The starting design is an 84-residue helical minibinder that sits against the strands and last helix of its target, a Bacteroidales 8-oxo-dGTP diphosphatase.

Starting design: QVSPDQFVEAVRIFSRFARRLEAQGGEGFDEEGFAAALSEVVPPEDLAEVVRRLIRSFEASPAPRARSRAAYALRFLRFLERRQ

Target: MIHYNVVAAVVCHNGKYLCMQKGKTKFEYTSYKWEFPGGKIEPGETPQQALARELMEEMEYPVEVGEELVTVNHEYPDFSITMTAFLCTPKAEADGFKRREHADSKWCSQEELKGLDWAAADVDVVRILL

Computed backbone of the complex, before any changes:
């Protein structure tokens, strides 16, 4: 089974967390699910470098990558991941991101996190924030 | 109730104290200093909730360092309980 090391950004601003809805993906179980944005760590990158790069590529969104929140392992039917989630803050306008690859976005209060249809791996991160 | 901003700051504060403790070989946890620092951002009635979330975070993580940090946070939770 293929395994990926991925990073995710928990961006917090004015008491809310930035949540992004995936577009259509290769697999039904991740298509249109909600996530904390991020992606795969590439060879030669630190996790922090990978996260900053991914947010610039996907969203043109500069963030300050802060402390690690949690690392979780998750096994999907077709691949597995180790996901490291970092607390982040915007370096520019909080709403200044582009949605190059995401279908929707929402700034969620703690309570509003419960109402989203999260990708399975991201559920464990959400639970830490509740 | 603990707000997202308060929780984020609490994670930052805990991480600083944990790194210091790790650099000291796990000895001399400054529980009073940590309580004072957390109290600047989290009301006293919410400190235990914040610490329980930190414990959950580290218990979810697979690395040995996370296990040690869970133990530090649990010791601190016990410290808070003794003060009441």
């Amino acid at each position: 089974m293929i395994h990926y090391n991925v990073v995710a950004a928990v961006v917090c601003h004015n008491g809310k967390y930035l949540c992004m809805q995936k577009g259509k993906t290769k697999f039904e179980y991740t298509s249109y699910k909600w996530e904390f944005p991020g992606g795969k760590i590439e060879p030669g990158e630190t996790p922090q470098q990978a996260l900053a790069r991914e947010l610039m590529e996907e969203m043109e969104y500069p963030v300050e990558v802060g402390e690690e929140l949690v690392t979780v392992n998750h096994e999907y039917p077709d691949f597995s991941i180790t996901m490291t989630a970092f607390l982040c803050t915007p370096k520019a306008e909080a709403d200044g991101f582009k949605r190059r690859e995401h279908a929707d976005s929402k700034w969620c209060s703690q309570e509003e996190l419960k109402g989203l249809d999260w990708a399975a791996a991201d559920v464990d991160v959400v639970r830490i924030l509740l | 109730q603990v707000s997202p901003d308060q929780f984020v700051e609490a994670v930052r504060i805990f991480s600083r104290f944990a790194r210091r403790l790790e650099a000291q070989g796990g000895e001399g946890f400054d529980e009073e200093g940590f309580a004072a620092a957390l109290s600047e951002v989290v009301p006293p009635e919410d400190l235990a909730e914040v610490v329980r979330r930190l414990i959950r975070s580290f218990e979810a993580s697979p690395a040995p360092r996370a296990r040690s940090r869970a133990a530090y946070a649990l010791r601190f939770l016990r410290f808070l309980e003794r003060r009441q």

Every structure and effect described here comes from a computer prediction of the interface, not from measurement. Residues belong to the binder unless marked as the target's.

Along helix 1, Pro4 rests against target Gly15 and Tyr17, and Asp5 hydrogen-bonds to that glycine's backbone. Phe7, Val8 and Val11 cover a hydrophobic patch that includes target Leu69, Leu87 and Leu129, while Arg19 forms a salt bridge with target Glu67. From helix 3, Arg53 and Arg56 reach the backbone at the target's C-terminus. Ser57, Ser61 and Pro62 follow the target strand from Leu69 to Thr71.

Q: What does p.Arg12Leu/p.Arg53Met/p.Arg56Lys/p.Ser61Tyr do to this design?

A: It underperforms badly in silico. The variant cannot be placed reliably, so its contacts are unknown. Arg53, Arg56 and Ser61 all hydrogen-bond to target backbone in the starting design, and disturbing those bonds together may be the cause.

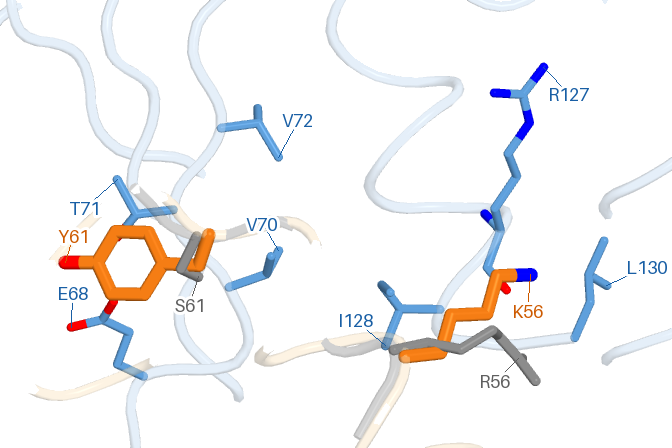
p.Ser61Tyr and p.Arg56Lys are overlaid on the earlier pose near target Thr71 and Leu130, with old side chains gray, new ones orange and target residues blue. Here and below, any dashes link polar atoms that lie close in one sampled model; the text counts only contacts that most of the models share.

Q: How does the starting design respond to p.Asp5Glu/p.Ala35Leu?

A: The modelled interface improves, making this the best design so far. Glu5 keeps the bond to target Gly15, adds one to the backbone of target Asn14 and lies against target His13, although Arg53 loses its backbone bond. Leu35 makes no lasting target contact, so glutamate's longer reach is the likelier explanation, though it is not tested alone. Both mutations carry forward.

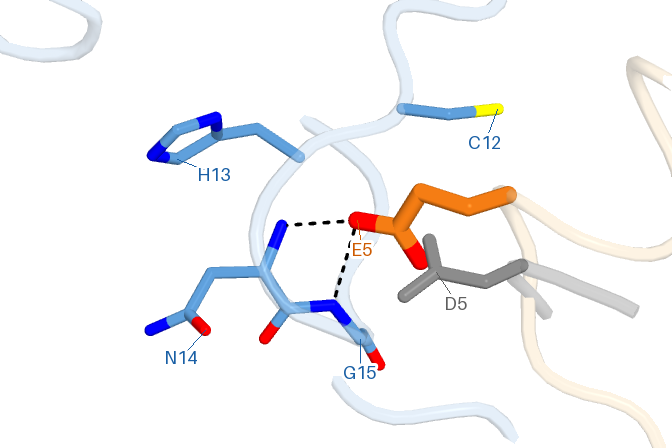
p.Asp5Glu is shown beside target His13, Asn14 and Gly15.

Q: What follows from adding p.Gln1Met/p.Glu5Asn/p.Arg12Lys/p.Arg56Lys?

A: The modelled interface deteriorates sharply. The shorter Asn5 holds only target Gly15. Lys56 merely grazes the target, where arginine hydrogen-bonds to the backbone of target Ile128 and Leu130. This suggests that positive charge alone cannot replace arginine's broad array of hydrogen-bond donors.

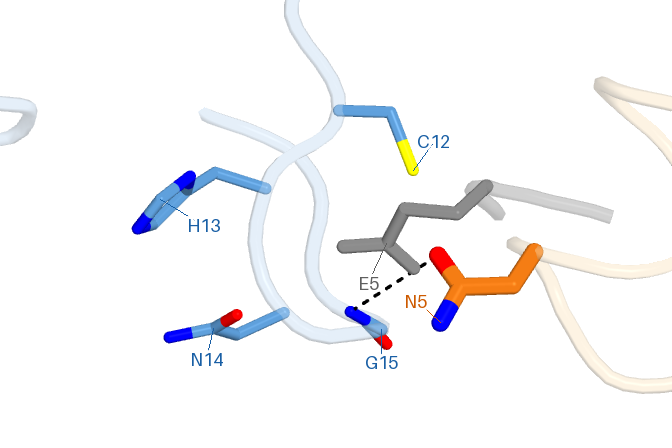
p.Glu5Asn is shown with target Asn14 and Gly15.

Q: How does p.Gln1His/p.Ser15Gly/p.Arg56Ser/p.Pro62Leu fare?

A: In silico, it falls far below the best design so far. His1 bonds to target Gln110 and Leu62 gains a backbone bond with target Thr71. However, Gly15 lacks the hydroxyl that bonds to target Glu67, and Ser56 loses arginine's backbone bonds. These losses seem to outweigh the gains.

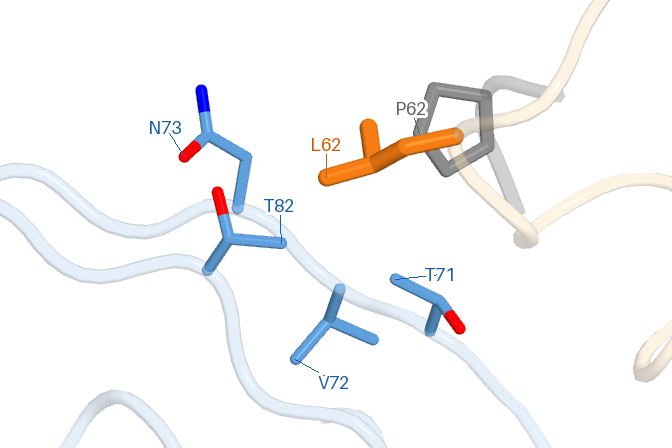
p.Pro62Leu appears near target Thr71 and Asn73.

Q: What is the effect of p.Pro62Val/p.Arg67Pro?

A: This step underperforms in silico. Valine, which has the backbone NH that proline lacks, gains a backbone bond with target Thr71, but Arg56 and Ser57 each lose a bond. Position 67 has no stable target contact; a proline there may distort helix 4.

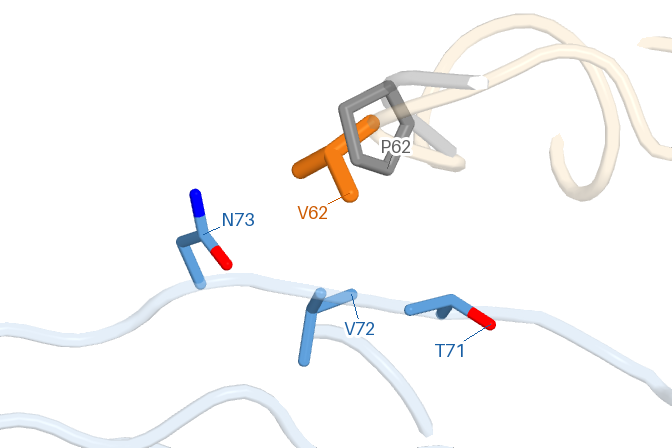
p.Pro62Val lies along target Thr71, Val72 and Asn73.

Q: What happens with p.Glu49Ile/p.Arg56Glu?

A: The modelled interface deteriorates severely, leaving no dependable placement. Glu49 only brushes target Leu130 beforehand, so suspicion falls on position 56. Glutamate cannot donate arginine's hydrogen bonds and may be repelled by the target's terminal carboxylate.

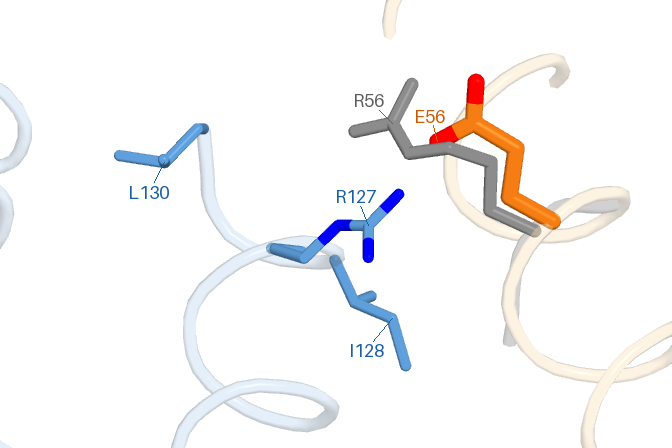
p.Arg56Glu is overlaid on the earlier pose near target Ile128 and Leu130.

Q: How does p.Asp46Asn/p.Ile55Val/p.Ser57Ala/p.Pro62Val compare?

A: It outperforms the best design so far by a wide margin in silico, and all four mutations carry forward. Val62 again pairs its backbone with target Thr71, now without Pro67, and Ser61 gains contact with target Val70. Ala57 gives up serine's bond to target Leu69 but stays against target Ile128. Asn46 and Val55 make no persistent contact. A better fit along the strand is plausible, but no single mutation can take the credit.

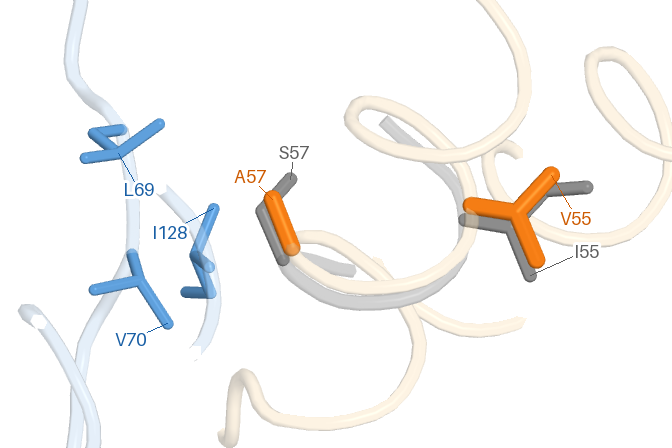
p.Ser57Ala and p.Ile55Val are shown with target Leu69, Val70 and Ile128.

Q: What does p.Glu5Ala/p.Ala63Lys do on this new background?

A: It underperforms heavily in silico, and the binder's position becomes uncertain. Alanine cannot reproduce glutamate's side-chain bonds to target Asn14 and Gly15, which may explain the drop. Lysine's bulk could also matter, since Ala63 sits near target Glu68 and Thr71.

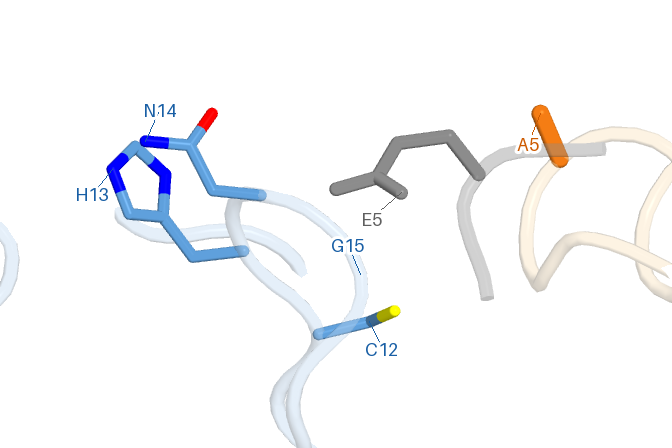
p.Glu5Ala appears beside target Asn14 and Gly15.

Q: Where does p.Pro4Lys/p.Val11Gly/p.Ser15Thr/p.Ala60Val lead?

A: To a much poorer modelled interface, with no trustworthy arrangement. In the best design so far, Pro4 nestles against target Cys12 and Tyr17, and Val11 covers target Leu87. Glycine removes that cover and may loosen helix 1, though any of the four could contribute.

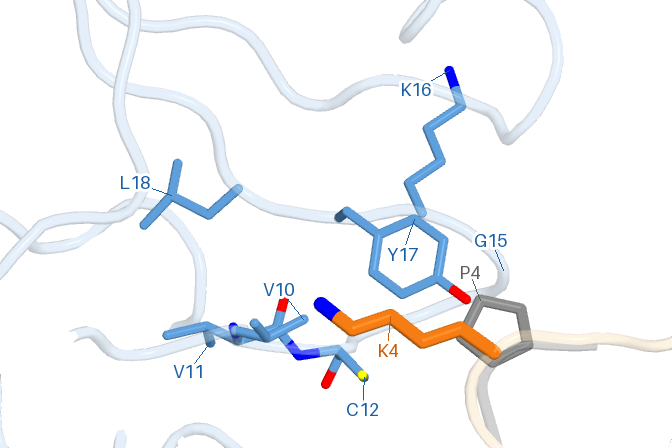
p.Pro4Lys is overlaid on the earlier pose near target Cys12 and Tyr17.

Q: What comes of p.Pro4Ile/p.Glu5Trp/p.Arg12Lys/p.Arg53Met?

A: The modelled interface deteriorates. Ile4 keeps proline's contacts, but Trp5 lets go of target Asn14 and Gly15. Met53 trades arginine's current bond to target Gln110 for contact with target Leu129, and Ser15 loses its bond to target Glu67. The lost hydrogen bonds are the probable cost.

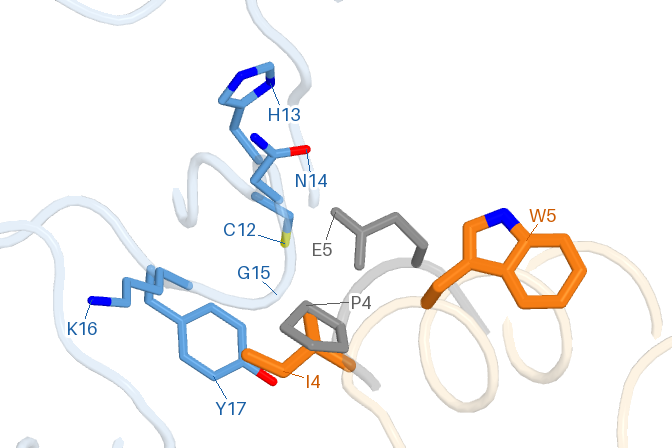
p.Pro4Ile and p.Glu5Trp are shown with target Cys12 through Tyr17.

Q: And p.Glu5Trp/p.Arg53Ser/p.Ala57Lys/p.Val62Thr?

A: This variant underperforms greatly in silico and finds no convincing position. Glu5 is removed again, and a long, charged lysine may fit poorly where Ala57 meets the hydrophobic target Ile128.

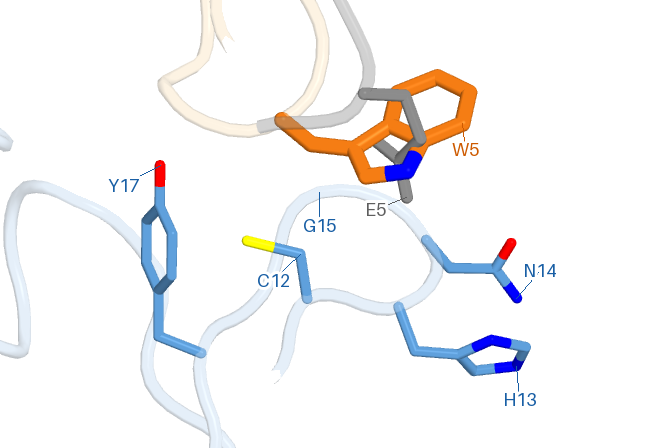
p.Glu5Trp appears near target His13, Asn14 and Gly15.

Q: How does the design take p.Arg12His/p.Ser61Leu?

A: Its modelled interface deteriorates steeply, and the new contacts cannot be read. Arg12 is marginal to the interface, whereas Ser61 touches target Val70 and bonds to the backbone of target Thr71. Leucine has no hydroxyl and may crowd the strand.

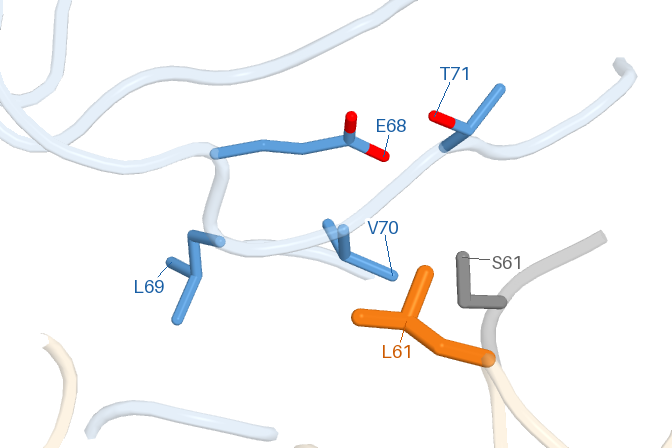
p.Ser61Leu is overlaid on the earlier pose beside target Val70 and Thr71.

Q: What results from p.Phe7Leu/p.Arg12Ile/p.Arg56Gln/p.Ser61Met?

A: A large loss in silico, with the complex left undefined. The step shrinks Phe7, which covers target Leu69, Leu87 and Leu129, and replaces the backbone-bonding Arg56 and Ser61. These effects cannot be separated.

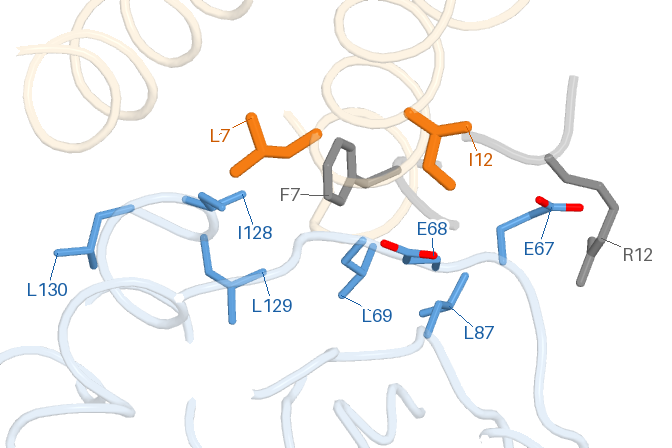
p.Phe7Leu and p.Arg12Ile are shown with target Glu67, Leu69, Leu87 and Leu129.

Q: What does p.Pro4Ser/p.Ser15Asn bring?

A: The modelled interface is essentially unchanged, and the mutations are not kept. Ser4 retains most of proline's contacts and bonds to the backbone of target Lys16, while Asn15 preserves the bond to target Glu67. Each appears to do its predecessor's job.

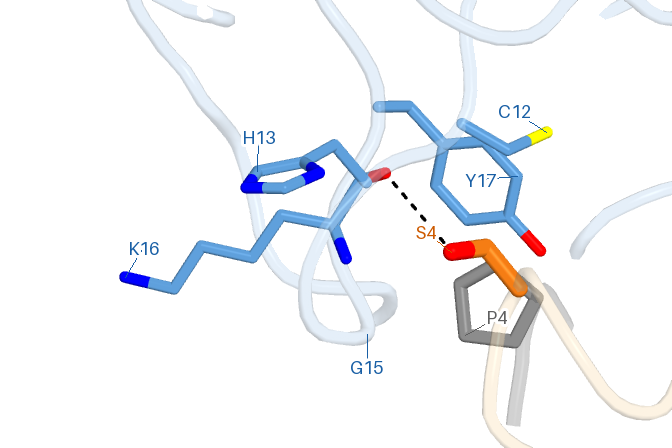
p.Pro4Ser sits by target Cys12, Lys16 and Tyr17.

Q: And p.Pro4Thr/p.Phe7Ile?

A: The pair underperforms markedly in silico, with no reliable placement. Since position 4 keeps its contacts as serine or isoleucine, Ile7 is the likelier culprit. Its short, branched side chain may not span the target's leucines as the ring does.

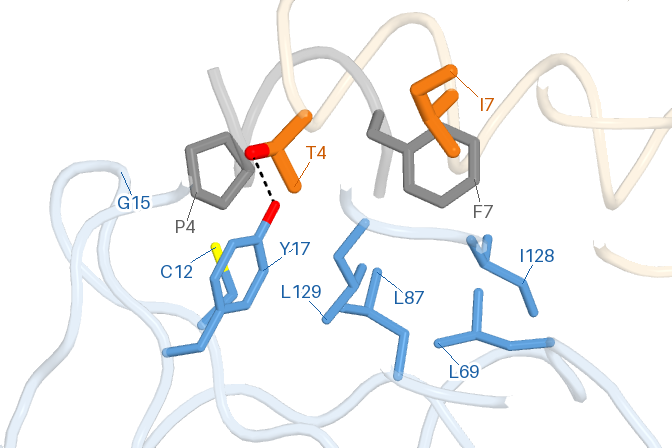
p.Pro4Thr and p.Phe7Ile appear with target Tyr17, Leu69, Leu87 and Leu129.

Q: How does p.Phe7Arg/p.Val11Ile/p.Arg53Tyr/p.Ala57Gly turn out?

A: It comes out about level in silico and is not adopted. Arg7 leaves target Leu69 and Leu87 but bonds to the backbone of target Ile128 and Leu129. Tyr53 keeps the bond to target Gln110 and leans on target Leu130. Ile11 loses target Leu87, and Gly57 only skims the surface. The new contacts apparently offset those lost.

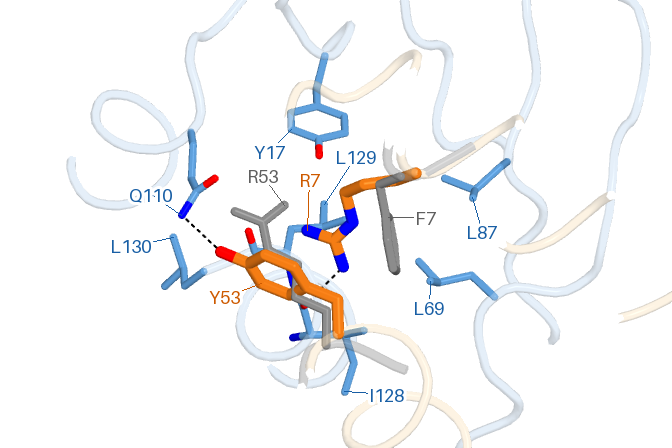
p.Phe7Arg and p.Arg53Tyr are shown with target Gln110, Ile128, Leu129 and Leu130.

The best design overall carries p.Asp5Glu/p.Ala35Leu/p.Asp46Asn/p.Ile55Val/p.Ser57Ala/p.Pro62Val. It far outperforms the start in silico, and its interface is predicted with confidence.

Final design: QVSPEQFVEAVRIFSRFARRLEAQGGEGFDEEGFLAALSEVVPPENLAEVVRRLVRAFEASVAPRARSRAAYALRFLRFLERRQ

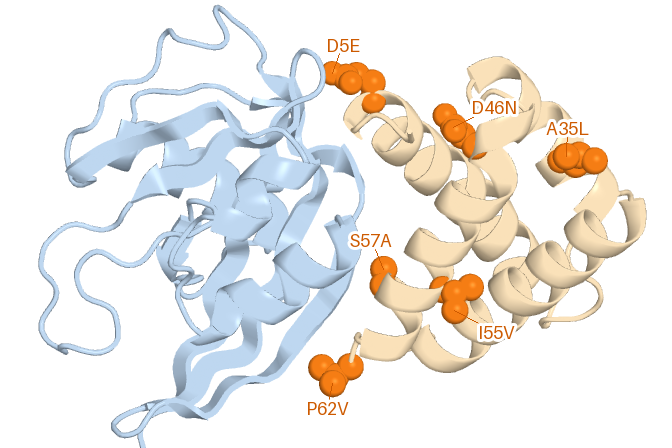
The final complex shows the target in pale blue and the binder in pale orange, with side chains that differ from the start as orange spheres.

The predictions favor a binder that covers the target's hydrophobic patch and hydrogen-bonds to the exposed backbone around it. Because mutations always come in groups here, each preference is an inference. On helix 1, the favored pattern is proline or serine at 4, glutamate at 5 to reach target Asn14 and Gly15, and Phe7, Val8 and Val11 over the patch. A small polar residue at 15 joins Arg19 at target Glu67. Arginine is tolerated at 7 in one combination, whereas leucine and isoleucine appear there only in much poorer variants.

Further along, the predictions favor arginine at 56 for the target's C-terminal backbone, a small residue at 57, serine at 61, and a residue such as valine at 62 whose backbone can pair with target Thr71. They argue against replacing Glu5 or Arg56, putting bulky side chains at 57 or 61, and introducing proline into helix 4.